The target is a TusC (DsrF family) sulfur relay protein from Succinivibrio: MILIVISTSPLKSGVYIQGIEAALNIAESESESVTVFLDSEFSLSVNEETKGDEHVKRLKQLFLLDIDVYSDRPLCLDNISCLSRKELQKNADKEVVF

The starting binder is a nanobody: EVQLVESGGGLVQPGGSLRLSCAASGVTFSTAIPGWFRQAPGKGREFVATHRLKGNRWRTNYADSVKGRFTISRDNAGNSVYLQMNSLRAEDTAVYYCLFFERDYGGTGGSYDYWGQGTQVTVSS

Co-folded model of the target and the binder:
Amino acid sequence: MILIVISTSPLKSGVYIQGIEAALNIAESESESVTVFLDSEFSLSVNEETKGDEHVKRLKQLFLLDIDVYSDRPLCLDNISCLSRKELQKNADKEVVF
Amino acid sequence: EVQLVESGGGLVQPGGSLRLSCAASGVTFSTAIPGWFRQAPGKGREFVATHRLKGNRWRTNYADSVKGRFTISRDNAGNSVYLQMNSLRAEDTAVYYCLFFERDYGGTGGSYDYWGQGTQVTVSS
Repeated sequence: MILIVISTSPLKSGVYIQGIEAALNIAESESESVTVFLDSEFSLSVNEETKGDEHVKRLKQLFLLDIDVYSDRPLCLDNISCLSRKELQKNADKEVVF
Repeated sequence: EVQLVESGGGLVQPGGSLRLSCAASGVTFSTAIPGWFRQAPGKGREFVATHRLKGNRWRTNYADSVKGRFTISRDNAGNSVYLQMNSLRAEDTAVYYCLFFERDYGGTGGSYDYWGQGTQVTVSS
């Protein structure tokens, strides 16, 4: 399993887009599985005030490709639950941070 | 030109069932990923279900709140996607949107999401 971590603020850069696209690309491959973890400034940017924003719309694309998504904090989105990064790392063959 | 038309919404009592349909034209049905989203009053559009091909296997994903009650299906010959909704609850009241998602493989292009106009589902006693 490949763990994609998305940490950067969507207000400061477009780096999170590369993380989402990497996860989508891995999910389309037949040889690898992917899990996404949201933390830090990115997870802070997902709230009731931003629920219609571009970064949240892009994030929801992960559900269309059946990608498991976890967060460091509770989010106001269905299908995203809290887990620690350490717990996810136990099953990861590789971790890539954005 | 992509055109998506949802139908099958209506008023139903709690515990009831409805079947939503989405007729699609202008999309490459074999490569696009269909899904359903819904929007309740005062909320954003929330993911409901998706049905996609990965390799040679069909895969589905559902919102946690609808698992075991809703079933997405597709008819490739008729370019249609369906959502069977059973054991409906008041919290399922929303406008339901059909969506088709296409990945752009060009590296600099974006992905495309095509949306229908929505169909109202109201669950009330």

Residues are numbered sequentially along each chain, without an antibody numbering scheme. The site is a largely helical surface, with the target's hydrophobic L24, F63, L64 and L65 set among polar residues such as E21, N25, E28, Q61 and D66. The nanobody meets it with all three CDR loops and part of its framework. Every structure and outcome here is a computer prediction, with nothing measured in a lab.

## Candidate 1: R52→Y

With R52→Y in CDR2, the design ranks better. The arginine lay against the target's L65 and hydrogen-bonded to its backbone. Tyrosine keeps the packing, extends it to the target's D66 and trades the backbone bond for one to D66. A ring tipped with a hydroxyl plausibly suits this border between greasy and acidic surface.

Nearby, binder N61 also bonds to D66, and binder K54 and G55 find new backbone partners in the target's E32 and E28, while a few older contacts lapse. This becomes the running best.

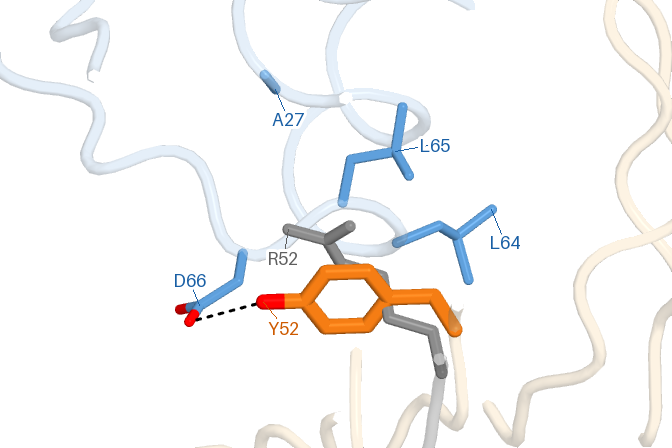
R52→Y beside target A27, L64, L65 and D66, with the old side chain gray, the new one orange and target residues blue. Throughout, dashed lines are the polar contacts of just the one model drawn; some don't hold up in repeat predictions, and the text doesn't count them.

## Candidate 2: D104→N + S111→Y

The CDR3 pair D104→N + S111→Y ranks far worse. Binder D104 only grazed the target, and asparagine makes no lasting contact. Binder S111 hydrogen-bonded to the target's E21 through both side chain and backbone, and to Q61 through its backbone. Tyrosine keeps the Q61 bond and adds packing and a bond to E28, but gives up E21. That loss may matter, though the two edits cannot be separated.

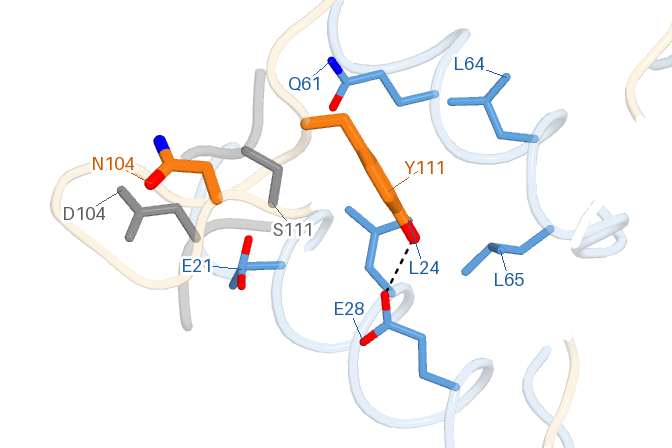
S111→Y and D104→N with target E21, L24, E28, Q61, L64 and L65.

## Candidate 3: L53→R + G109→E

L53→R + G109→E is expected to be a stronger binder. In CDR2, leucine had no stable contact, and arginine just brushes the target's E28 and L65. In CDR3, glutamate keeps glycine's backbone hydrogen bond to the target's R58. Each new charge lies near an opposite one, which may help, but no salt bridge appears and the contacts do little to explain the gain. Both edits join the running best.

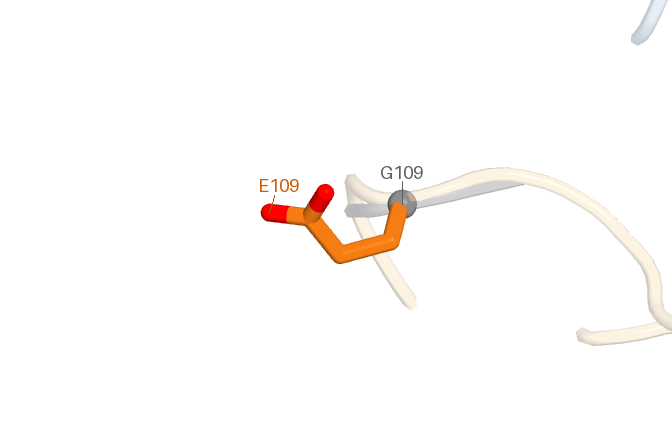
G109→E, with no target residue near enough to draw.

## Candidate 4: T108→G + S111→A

Trimming CDR3 with T108→G + S111→A gives a far worse ranking. Binder position 108 has no regular target partner before or after. Alanine at 111 lacks the hydroxyl that bonded to the target's E21, and the backbone bonds to E21 and Q61 fade too, making it the likelier cause.

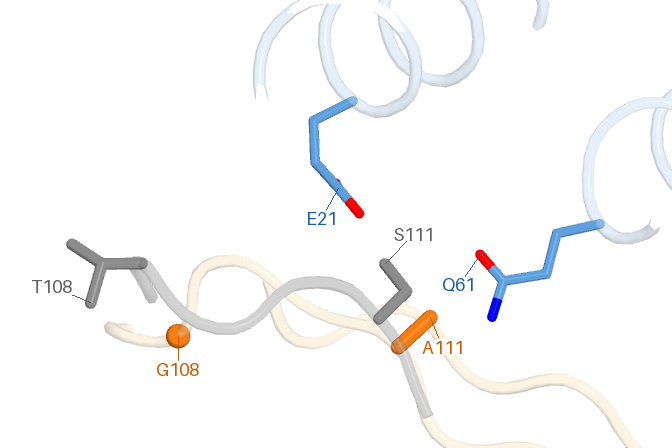
S111→A and T108→G with target E21 and Q61.

## Candidate 5: F101→M + T108→G + S111→A

F101→M + T108→G + S111→A also ranks far below the running best. In CDR3, phenylalanine covered the target's L24, Q61, L64 and L65, whereas methionine covers only Q61 and L64. Binder G108 skims the target's I17, and A111 again makes no hydrogen bonds. Framework residue R45 also loses its backbone bond to the target's K60.

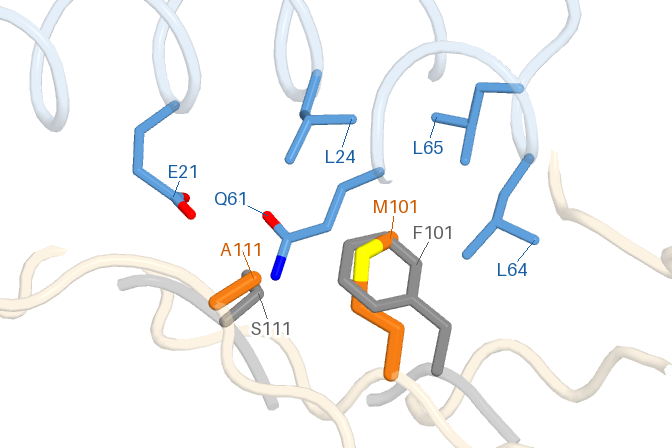
F101→M and S111→A among target E21, L24, Q61, L64 and L65.

## Candidate 6: F101→M + S111→A

F101→M + S111→A ranks worse, by a smaller margin. Methionine holds all of phenylalanine's target partners except L65. Alanine manages backbone bonds to the target's E21, R58 and Q61, which may soften the drop, but cannot replace serine's side-chain bond. Binder Y52 also loses its bond to the target's D66. The running best keeps S111.

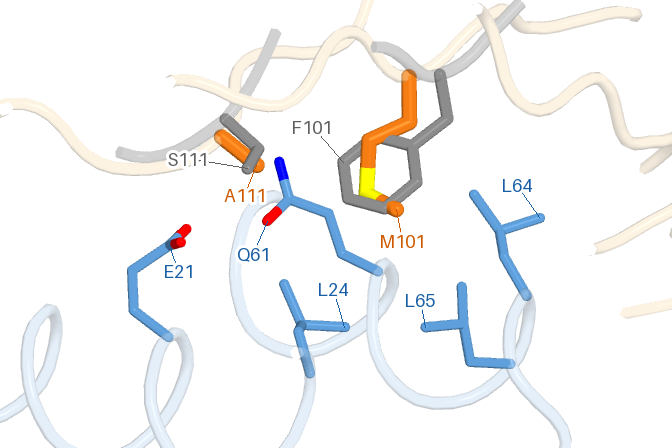
F101→M and S111→A beside target E21, L24, Q61, L64 and L65.

## Candidate 7: G106→Y

G106→Y is expected to be a much weaker binder. This CDR3 glycine had no consistent contact, while tyrosine rests on the target's E21, L24 and Q61 and makes a backbone bond to R58. However, binder S111 loses its backbone bond to Q61. The ring may crowd the surface S111 uses, or the loop may need glycine's freedom to bend.

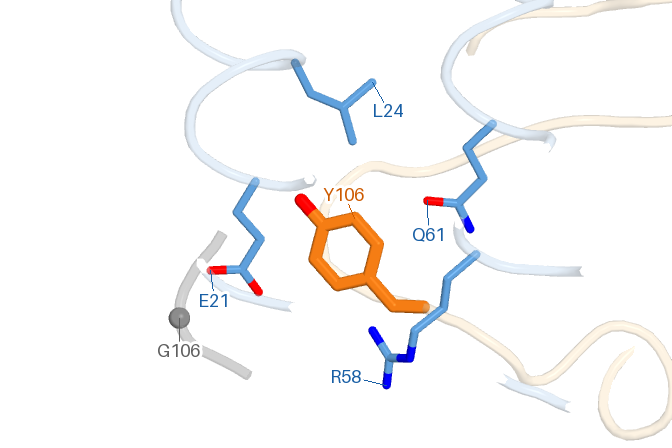
G106→Y with target E21, L24, R58 and Q61, the old binder laid onto the new pose.

## Candidate 8: G55→D + R103→Y

The ranking falls steeply with G55→D + R103→Y, and the binder can no longer be placed reliably. In CDR2, G55 shared a backbone hydrogen bond with the target's E28. In CDR3, R103 formed salt bridges with the target's E21 and E28, bonded to N25 and lay against L24. The pair removes a positive charge and adds a negative one beside acidic surface, so either edit could be responsible.

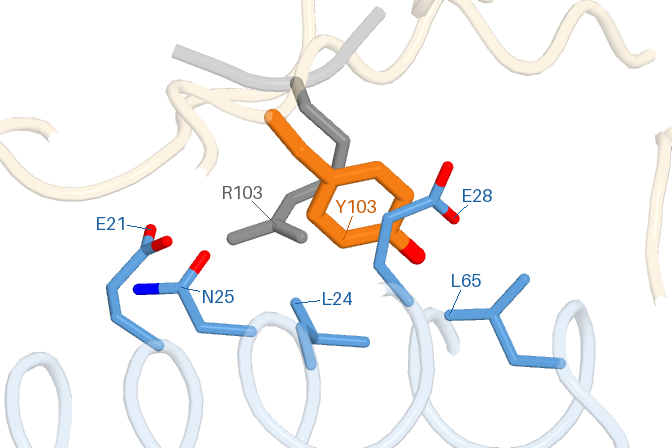
R103→Y with target E21, L24, N25, E28 and L65.

## Candidate 9: I33→N + R53→H + G110→H

I33→N + R53→H + G110→H ranks far worse, with no trustworthy docked structure. In CDR1, I33 touched the target's L65, a poor partner for polar asparagine. Binder R53 lay near the target's E28, and G110 near I17, E21 and R58. Histidine removes most of the charge from the first and adds bulk to the second, but no single cause can be picked out.

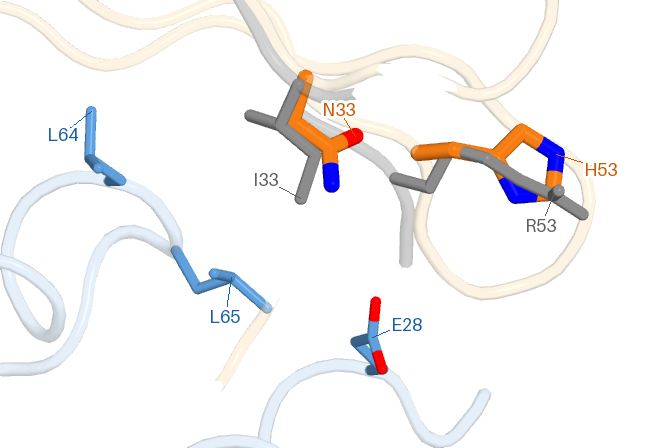
I33→N and R53→H with target E28, L64 and L65, the variant laid onto the earlier design's pose.

## Candidate 10: R103→N

On its own, R103→N ranks far worse and leaves the binding position uncertain. Asparagine can hydrogen-bond, but it is short and neutral, so it presumably cannot span the target's E21 and E28 as arginine did.

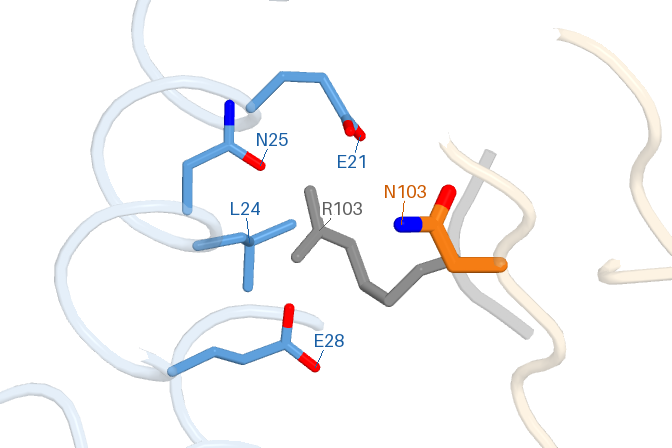
R103→N with target E21, L24, N25 and E28, the variant laid onto the earlier design's pose.

## Candidate 11: I33→T

I33→T ranks about level with the running best. Isoleucine pressed against the target's L65, and the smaller threonine only grazes L64 and L65. That packing seems to contribute little, but with no gain, I33 stays.

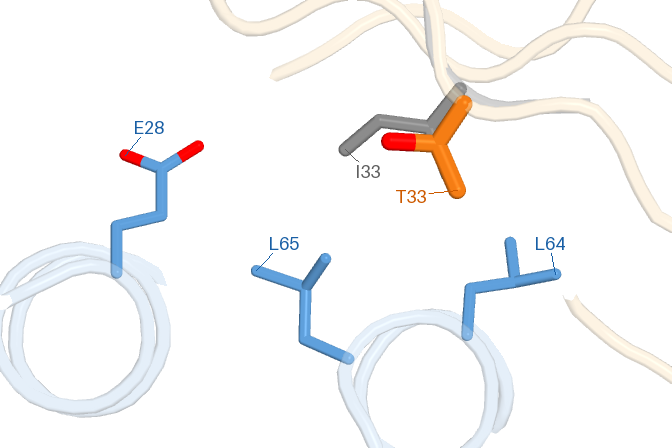
I33→T near target E28, L64 and L65.

## Candidate 12: G35→P + N56→E + Y105→F

For G35→P + N56→E + Y105→F, the expectation is much weaker binding, and no dependable complex emerges. Binder G35 lightly touched the target's L64, N56 lightly touched E30, and Y105 packed against and hydrogen-bonded to E28. Proline restricts the backbone, glutamate brings like charges together, and phenylalanine lacks the bonding hydroxyl. Any of these could hurt.

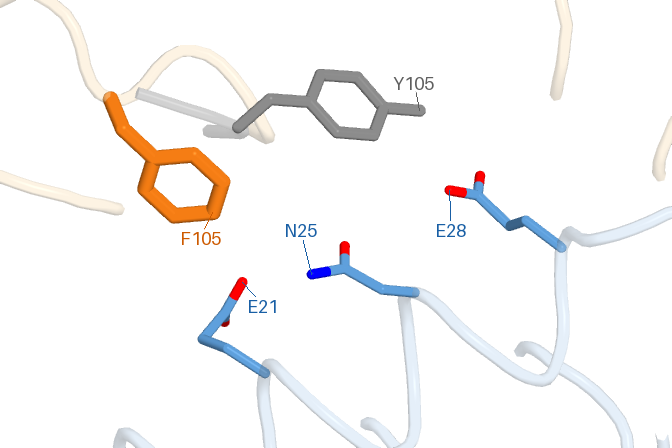
Y105→F with target E21, N25 and E28, the variant laid onto the earlier design's pose.

## Candidate 13: R103→V

R103→V ranks far worse, again without a convincing placement. Valine is hydrophobic like the target's L24, but offers nothing to E21, N25 or E28. Tyrosine, asparagine and valine all lack arginine's positive charge, which suggests that it anchors this part of the interface.

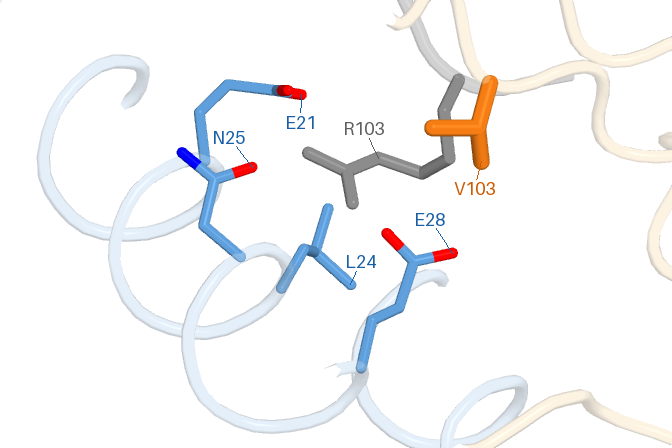
R103→V with target E21, L24, N25 and E28, the variant laid onto the earlier design's pose.

## Candidate 14: G110→E

G110→E drops far down the ranking and yields no reliable pose. The glycine sat close to the target's I17, E21 and R58. Glutamate could be repelled by E21, but the earlier design with histidine here fared badly too, so there may simply be little room for a side chain.

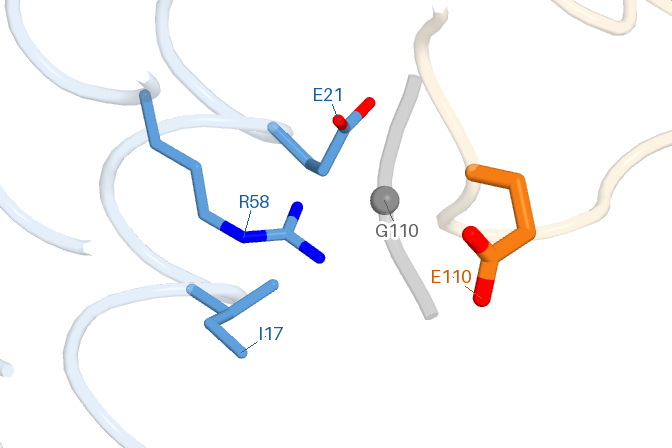
G110→E near target I17, E21 and R58.

## Candidate 15: R57→S + F101→M + T108→G

R57→S + F101→M + T108→G ranks better. Binder positions 57 and 108 make no sustained contact before or after, and this time methionine covers the target's L24, Q61, L64 and L65, just as phenylalanine did. Elsewhere, binder R53 gains a salt bridge to the target's E28, and binder D113 packs against and bonds to Q61.

No one edit can take the credit, and all three enter the running best. Since F101→M and T108→G are tolerated here, S111→A looks like the main problem in candidates 4 to 6.

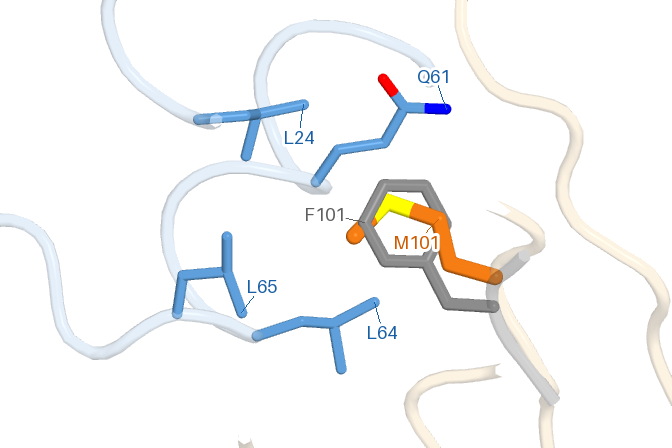
F101→M against target L24, Q61, L64 and L65.

## Candidate 16: Y52→R + L99→Y + M101→H

Y52→R + L99→Y + M101→H is expected to be a far weaker binder, and its position on the target is unresolved. The first edit undoes the tyrosine that met the target's L65 and D66. The others put more polar rings where leucine and methionine covered L64, probably a poor match for that hydrophobic patch.

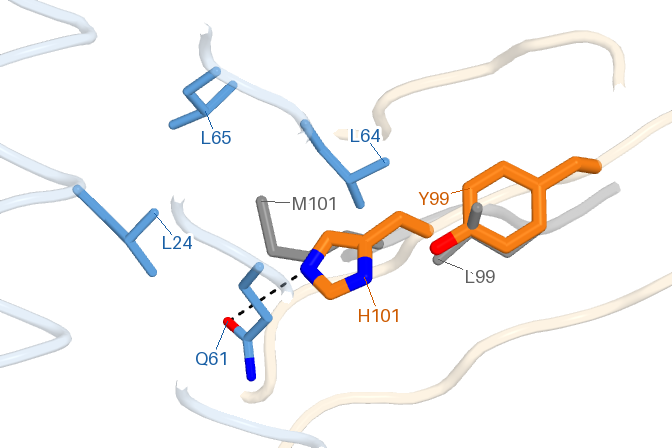
M101→H and L99→Y with target L24, Q61, L64 and L65.

## Candidate 17: P34→I

With P34→I in CDR1, the design ranks worse. Proline only brushed the target's L64, and isoleucine makes no lasting contact. Framework residues F37 and R45 both lose the target's K60, despite new bonds from binder Y52 and S111. Proline may act indirectly, by holding the binder's shape.

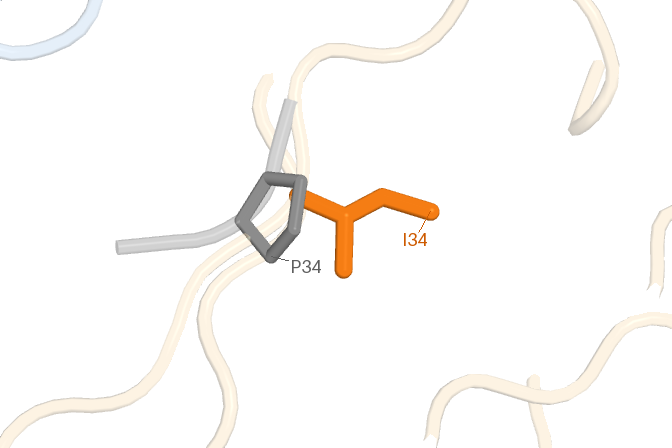
P34→I, with no target residue close enough to draw.

## Candidate 18: S111→Q

S111→Q ranks far worse. Glutamine still hydrogen-bonds to the target's E21 and adds packing on L24 and Q61, but both of serine's backbone bonds disappear. Binder M101 loses the target's L24, and binder E109 loses R58. Together with tyrosine and alanine, this suggests the position needs a side chain that is both small and able to hydrogen-bond.

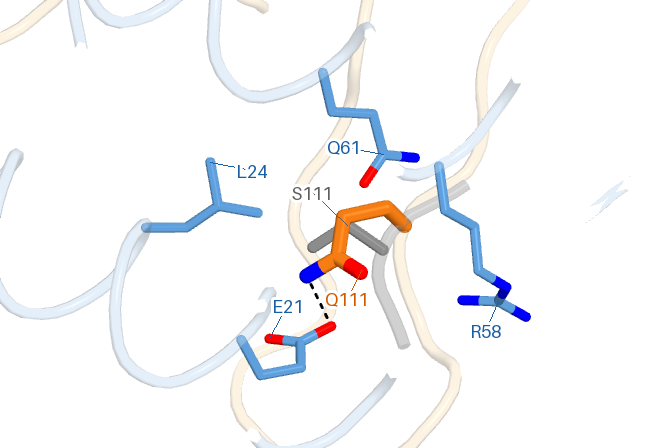
S111→Q with target E21, L24, R58 and Q61.

## Candidate 19: P34→K

P34→K lands far below the running best. Like isoleucine, lysine finds no regular partner, and binder F37 and R45 again lose the target's K60. The same losses from two very different side chains support a structural role for proline.

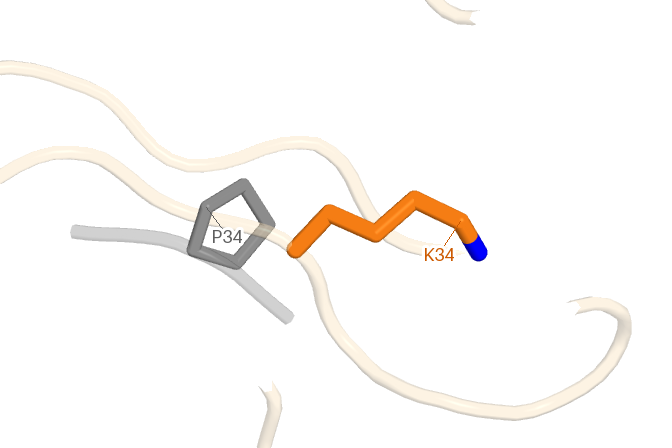
P34→K, with no target residue within drawing range.

## What this target wants

The best design is candidate 15, which ranks far better than the start and has a confidently predicted interface. It carries R52→Y + L53→R + R57→S + F101→M + T108→G + G109→E: EVQLVESGGGLVQPGGSLRLSCAASGVTFSTAIPGWFRQAPGKGREFVATHYRKGNSWRTNYADSVKGRFTISRDNAGNSVYLQMNSLRAEDTAVYYCLFMERDYGGGEGSYDYWGQGTQVTVSS

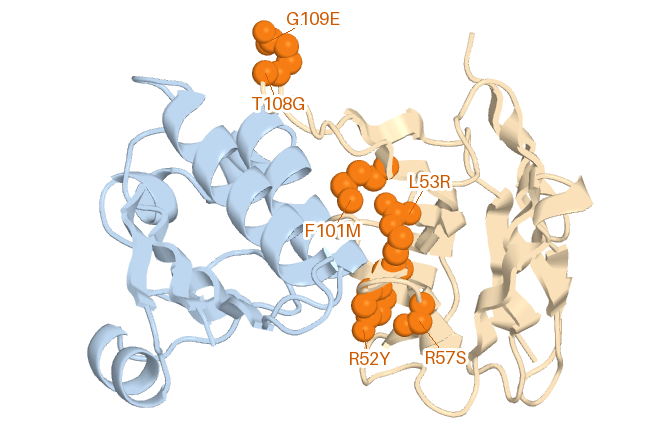
The final complex, target pale blue and binder pale orange, with side chains that differ from the start as orange spheres.

The predictions favor hydrophobic cover for the target's L24, L64 and L65, supplied chiefly by binder L99 and methionine or phenylalanine at 101. At the edge of that patch, they prefer tyrosine to arginine at binder position 52, where it reaches the target's D66.

For the target's acidic E21 and E28, they favor positive charge and hydrogen-bond donors. Binder R103 bridges both and S111 bonds to E21, and each fared badly whenever replaced. Binder R53 and Y105 also engage E28, though neither was tested alone.

The predictions argue against a neutral residue at binder position 103, a longer or nonpolar one at 111, large side chains in place of G106 or G110, and replacing P34. Extra contacts seem to be a poor trade when they cost CDR3 its existing hydrogen bonds.